The target is a coenzyme Q-binding protein COQ10 START domain-containing protein from Alphaproteobacteria.

Target sequence: MQVYVSRQISLPAEDLWHHLSDFSGVARFHPFVETADQLSASNEGVGARRKCNFYDGKSVVERVIEWEPGRRLKVELSEMNLPVKWALAEMSLSPIDGHETEASISMVFQPKFGLLGALMGVLMMKPMMRKIFSQVLQGLEHHARTGEVIGKGGAPVVKDGLAPA

Starting minibinder: MVDVDDMTDEELIEYFEENEERLAELVADEEDREYVIRAFVSGPEEVQKQLIRFLLSDESPEDFMERLRDSGEFDEAFEAFFDAVNN

The predicted pose of the binder on its target:
Amino acid sequence: MQVYVSRQISLPAEDLWHHLSDFSGVARFHPFVETADQLSASNEGVGARRKCNFYDGKSVVERVIEWEPGRRLKVELSEMNLPVKWALAEMSLSPIDGHETEASISMVFQPKFGLLGALMGVLMMKPMMRKIFSQVLQGLEHHARTGEVIGKGGAPVVKDGLAPA
Amino acid sequence: MVDVDDMTDEELIEYFEENEERLAELVADEEDREYVIRAFVSGPEEVQKQLIRFLLSDESPEDFMERLRDSGEFDEAFEAFFDAVNN
């Protein structure tokens, strides 16, 4: 099964990649990750590993399996609480022009529990994951634009300033 | 109306495959539909029957999933899902 979301962000792809490529720094922009632990010697490239600790006390281990600098990274999910046999996630950046980027998150997964798990996947899990991934992209944009750390549920420290033109 | 309770395993599978149009309205992604179809063939008879009844009805997906949960037969799967989402 597959989930895909995208967001057009008025920032250059390299600015967004700067934040994505700091692999264990994900908590700075991810609205559901409280902390992230670096599990590998390298914090970038194929084989980089992080443990994301969510605000609800759950966690996931993510290992980079594909790494295309400036464009995309793909991770294998493990040691997670999701009712799936396996899951892969990809974050990617497609430059629209020098000022705008289409940022996307996709996930492919195989549900547990046969037919019931398939129904839960298409009717419950996919809609939930679309909402979560959309909020992650919003957090990435806000963090990249302002430097603010994104807190629980996307509640950053609000700077008093003029909206970007 | 079709009487699902009296269908054989083969009749359930055949009926489901012939009624893919309703499934396509609920599950737009073709690969997801194919996954559900393959999972249907080996699924528990009670879930098969409930899904066919759902496809024949105007019931919302949310009400359908609540009915499955309230049946009490699939508590392990529902517990695993809700532990993953909120607990």

Nothing here was measured: every structure and every effect on binding is a computed prediction.

## Mutant 1

Problem: Say whether changing the binder's D to Q at position 32, P to T at 61 and F to Y at 81 hurts or helps predicted binding.

Solution: It hurts greatly, and no reliable complex emerges. In the parent sequence, D32 forms a salt bridge with target K126, P61 touches target L123, and F81 lies against target P83, M120, M124 and M125. Losing the charge or adding hydroxyls beside this oily surface could each be costly.

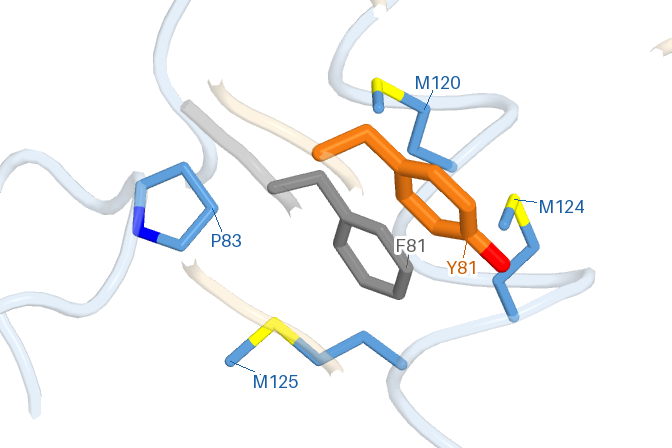
F to Y at position 81, overlaid on the parent's pose near target P83, M120, M124 and M125, with the old side chain gray, the new orange and the target blue. Here and below, any dashes link polar atoms that lie close in one sampled model; the text follows the consensus of the predictions, so the two can differ.

## Mutant 2

Problem: Does the mutant with V to F at position 36, F to Q at 74 and E to R at 76 retain less predicted affinity than the parent sequence?

Solution: Yes, far less, and its placement is uncertain. The original residues meet target V122, L116 and F113, respectively. Added bulk, a lost ring and a reversed charge are all possible causes.

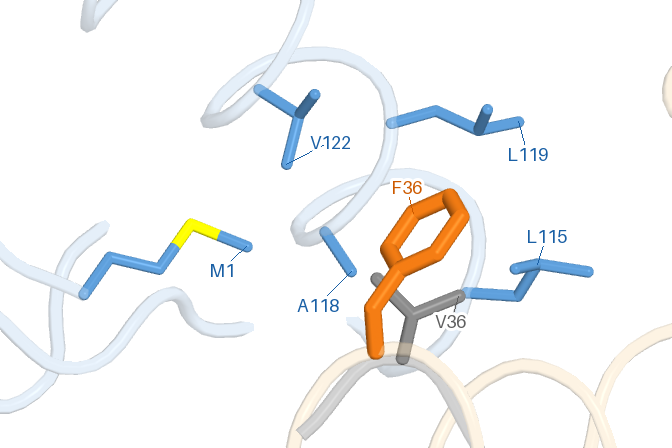
V to F at position 36, with target L115, A118, L119 and V122.

## Mutant 3

Problem: Suppose M to I at position 65 were introduced. What would happen to binding?

Solution: It would probably weaken. In the binder's fourth helix, M65 spans target L119, M120, L123 and M124. Shorter, branched isoleucine keeps only M120 and L123, and nearby contacts shift, so reach may matter in this setting.

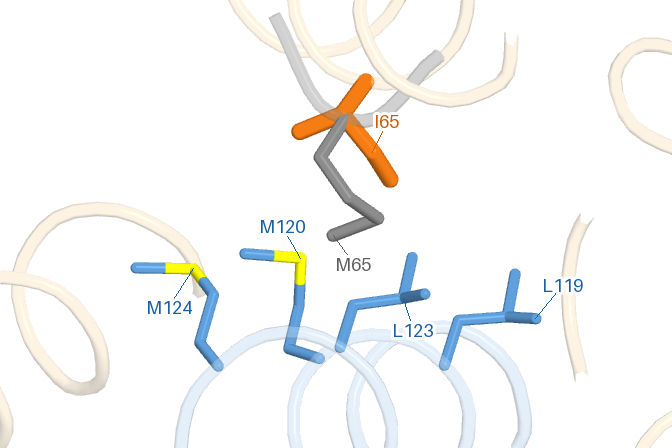
M to I at position 65, with target L119, M120, L123 and M124.

## Mutant 4

Problem: Does V to I at position 85 hurt or help predicted binding?

Solution: Neither. Near the end of the binder's fifth helix, V85 touches target M128, and isoleucine adds M124. One extra carbon apparently buries too little to matter, and the parent sequence stays.

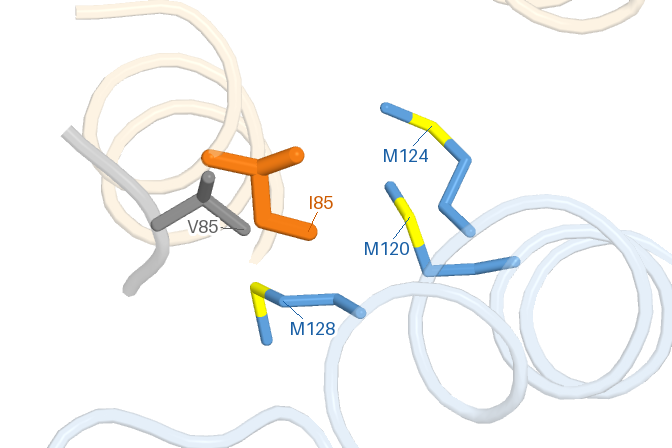
V to I at position 85, with target M120, M124 and M128.

## Mutant 5

Problem: Is the mutant with F to N at position 64 expected to retain less affinity?

Solution: Yes, much less, with no dependable binding arrangement. The F64 ring, in the fourth helix, rests against target L119 and L123. Small, polar asparagine likely covers these leucines poorly and may also loosen the binder's own core.

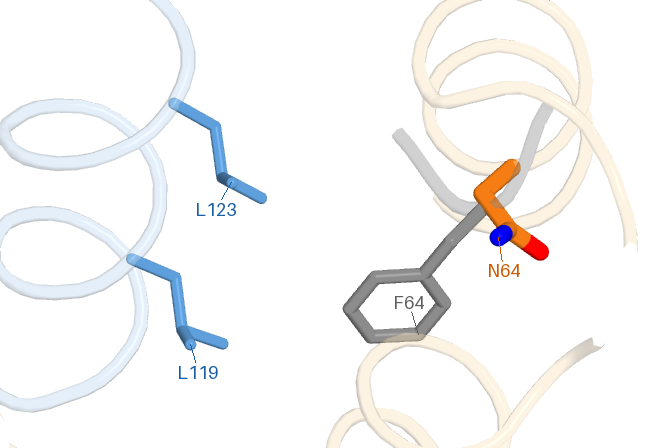
F to N at position 64, with target L119 and L123.

## Mutant 6

Problem: Suppose the binder carried F to Y at position 74. How would binding respond?

Solution: It would probably weaken. Both rings reach target L116 from a binder loop, so the contacts do not explain the loss. The added hydroxyl may be awkward in nonpolar surroundings.

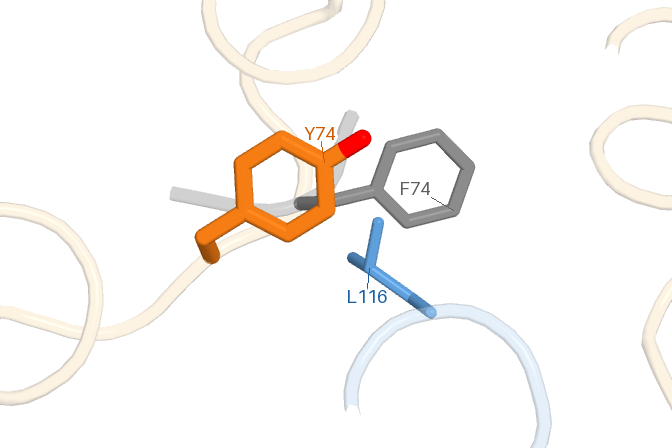
F to Y at position 74 beside target L116, with the old binder overlaid on the new pose.

## Mutant 7

Problem: Say whether A to M at position 80 hurts or helps modelled binding.

Solution: It hurts. A80, in the fifth helix, only grazes target N81 and P83. Methionine settles against P83 and binder L26 gains target L123, but binder V36, P61 and F78 lose target V122, L123 and L116, respectively. The longer side chain may nudge the binder out of place.

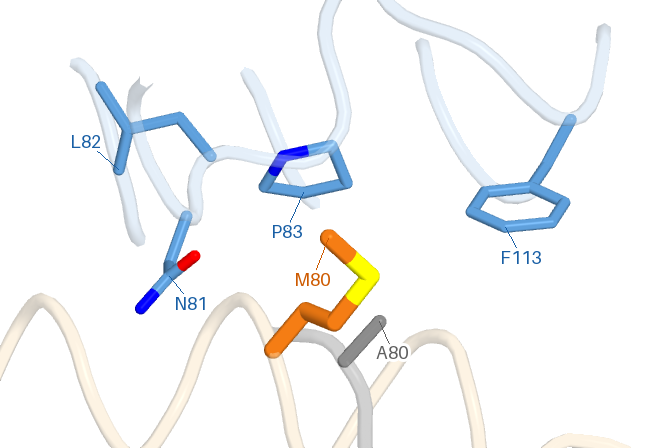
A to M at position 80, with target N81, L82, P83 and F113.

## Mutant 8

Problem: Does the mutant with A to V at position 77 retain less predicted affinity?

Solution: No, it holds more, and it becomes the parent sequence. A77, also in the fifth helix, touches target F113. Valine keeps that contact and adds target L116, plausibly filling a small hydrophobic gap. Elsewhere, binder G43 gains a backbone hydrogen bond with target L115.

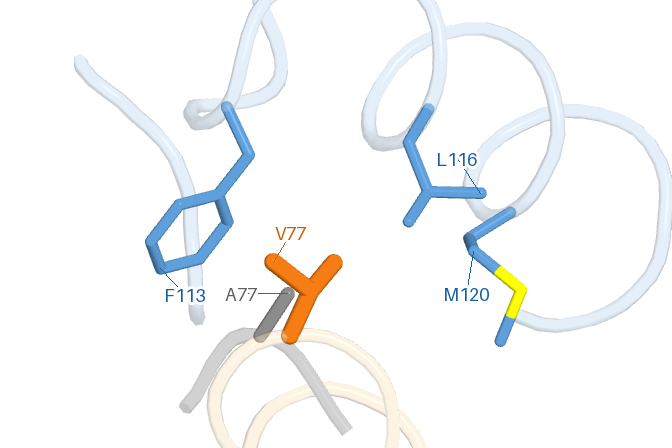
A to V at position 77, with target F113, L116 and M120.

## Mutant 9

Problem: Suppose A to D at position 39 were introduced. What would happen to binding?

Solution: It would probably weaken sharply. A39, in the second helix, skims target G114, L115 and A118. Aspartate presses closer to G114 and L115, while the G43 hydrogen bond and binder F78's contact with target L116 disappear. In this parent, the charge may sit badly against the nonpolar surface.

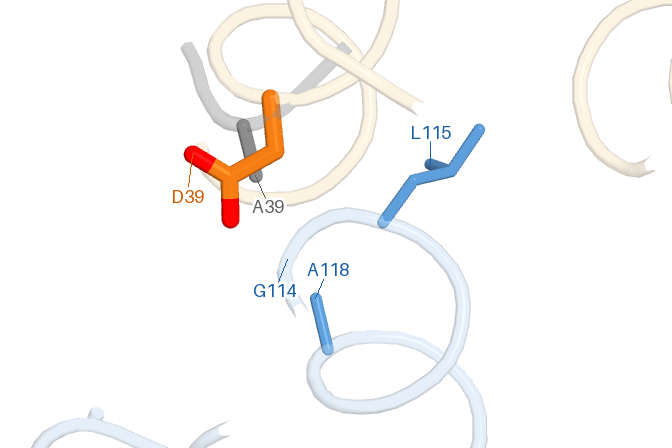
A to D at position 39, with target G114, L115 and A118.

## Mutant 10

Problem: Does F to V at position 78 hurt or help predicted binding?

Solution: It hurts badly. From the fifth helix, F78 bridges target L116 and M120, whereas valine reaches only M120. Binder G43 and L51 also lose their hold on target L115. So short a side chain probably leaves a hollow.

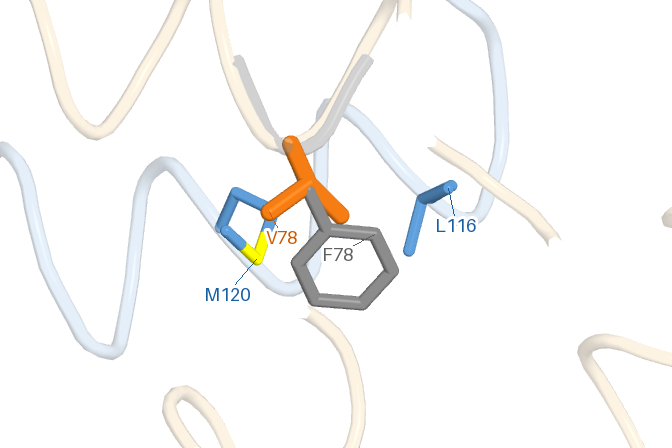
F to V at position 78, with target L116 and M120.

## Mutant 11

Problem: Is the mutant with V to F at position 85 expected to retain less affinity?

Solution: No, it holds more, and it is carried forward. In the current parent sequence, V85 touches target M124 and M128. Phenylalanine adds target L82, M125, M129 and I132, and binder N86 gains a hydrogen bond involving the backbone with target K58. The ring seems to fill a methionine-rich pocket that isoleucine was too small to exploit.

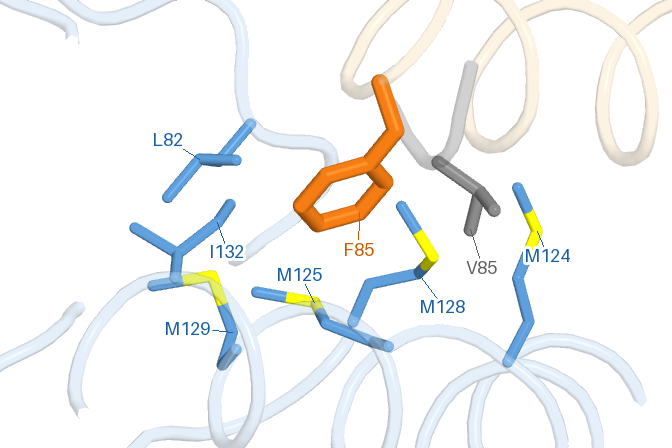
V to F at position 85, with target L82, M124, M125, M128, M129 and I132.

## Mutant 12

Problem: Suppose F to L at position 16, L to V at 26 and F to M at 78 were introduced together. What would happen to binding?

Solution: It would likely improve, making this the new parent sequence. Position 16 has no lasting target contact, V26 draws back from target L123, and M78 keeps target M120 but loses L116. The G43 hydrogen bond goes, while binder A39, L51 and P61 regain target L115, L119 and L123, respectively.

No single replacement can be credited. Both M78 and V78 lose L116, so that loss alone cannot explain mutant 10; the longer methionine may fill the space better.

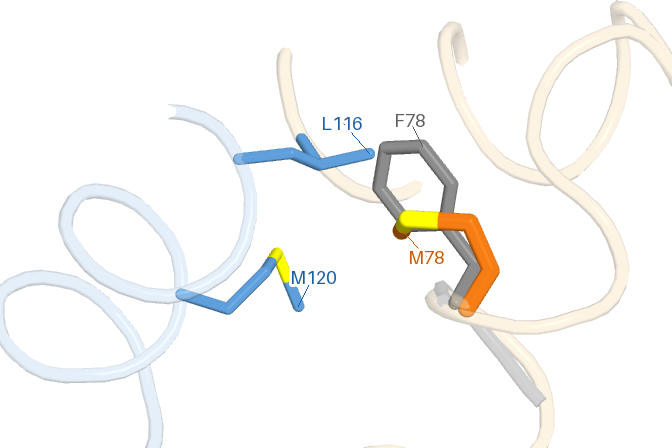
F to M at position 78, with target L116 and M120.

## Mutant 13

Problem: Say whether A to P at position 24, A to V at 39 and M to Y at 65 hurt or help modelled binding.

Solution: They hurt greatly, leaving no convincing complex. A24 makes no consistent target contact, but proline could disrupt the first helix. Valine could crowd target L115, and tyrosine may not fit where M65 meets target M120, L123 and M124. These possibilities cannot be separated.

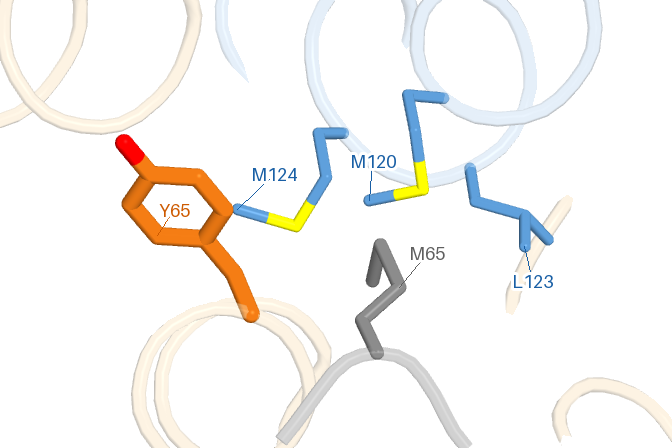
M to Y at position 65, with target M120, L123 and M124.

## Mutant 14

Problem: Does the mutant with V to A at position 26, Q to V at 48 and F to K at 85 retain less predicted affinity?

Solution: Yes, far less, and its position on the target is unresolved. V26 and Q48 only brush target L123 and L115, respectively. Putting charged lysine into the hydrophobic pocket of F85 is the likeliest cause, though it is not tested alone.

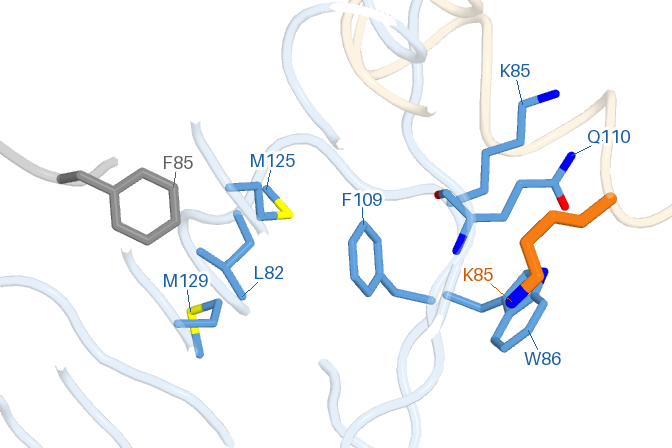
F to K at binder position 85, overlaid on the parent's pose near target L82, W86, F109, M125 and M129.

## Mutant 15

Problem: Suppose the binder carried E to D at position 21. How would binding respond?

Solution: Probably with little change at all. Neither residue engages the target from this spot in the first helix, and the charge is preserved. The parent sequence is kept.

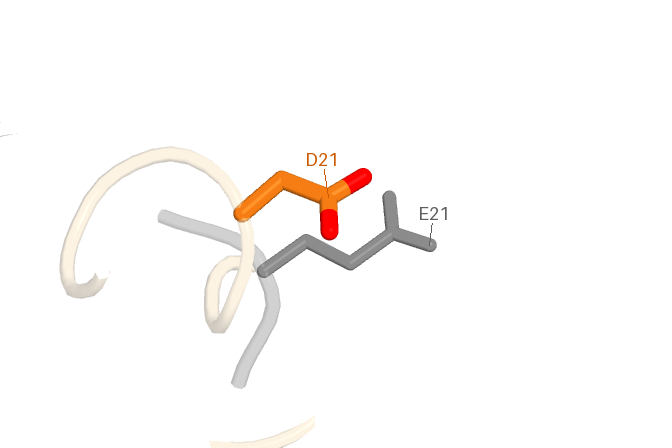
E to D at position 21, with no target residue close enough to draw.

## Mutant 16

Problem: Do Y to I at position 35, A to D at 39 and M to I at 65 hurt or help predicted binding?

Solution: They help, and all three are kept. In the second helix, I35 retains target M1 but gives up the tyrosine's contacts with P111 and A118. D39 adds target G114 to L115. Binder V36 and A84 gain target L119 and L82, respectively, while F85 loses M124.

D39 and I65 each lowered predicted binding alone in earlier parents, so context seems to matter. Here I65 keeps all of methionine's current partners, target M120, L123 and M124. The smaller I35 might make room for aspartate, but the contacts do not settle this.

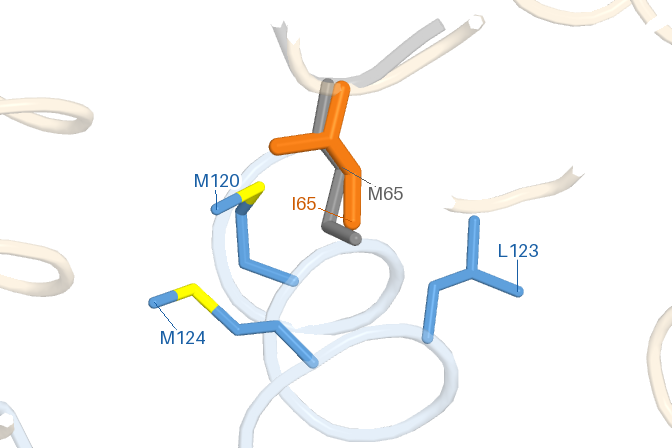
M to I at position 65, with target M120, L123 and M124.

## The resulting design

Mutant 16 is the best overall, with a confidently modelled interface and far stronger predicted binding than the start.

Final sequence: MVDVDDMTDEELIEYLEENEERLAEVVADEEDREIVIRDFVSGPEEVQKQLIRFLLSDESPEDFIERLRDSGEFDEVMEAFFDAFNN

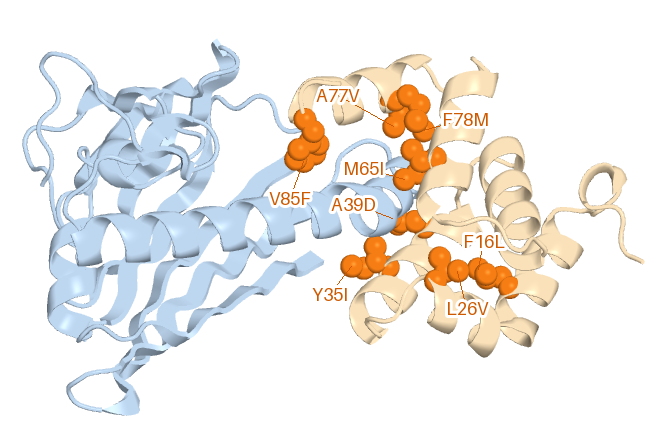
The whole final complex, with the target pale blue, the binder pale orange and side chains that differ from the start as orange spheres.

## What this target wants

The predictions favor broad hydrophobic coverage of the target's helical stretch from L115 to I132, along with neighboring F113. On the binder, they favor a large aromatic at 85 for target M125, M128, M129 and I132, and valine at 77 for target F113 and L116. Phenylalanine is preferred at 64, against target L123, and at 74, against L116. Position 78 appears to need a long or large nonpolar side chain. F81 and I65 cover the area around target M120, while D32 keeps its salt bridge to target K126.

The predictions disfavor polar groups at 64 and 74, valine at 78 and methionine at 80. Lysine at 85 and tyrosine at 65 or 81 are suspect, though only seen in combinations. Aspartate at 39 and isoleucine at 65 are favored only together, alongside I35 in the later parent, so neither should be transferred alone without checking.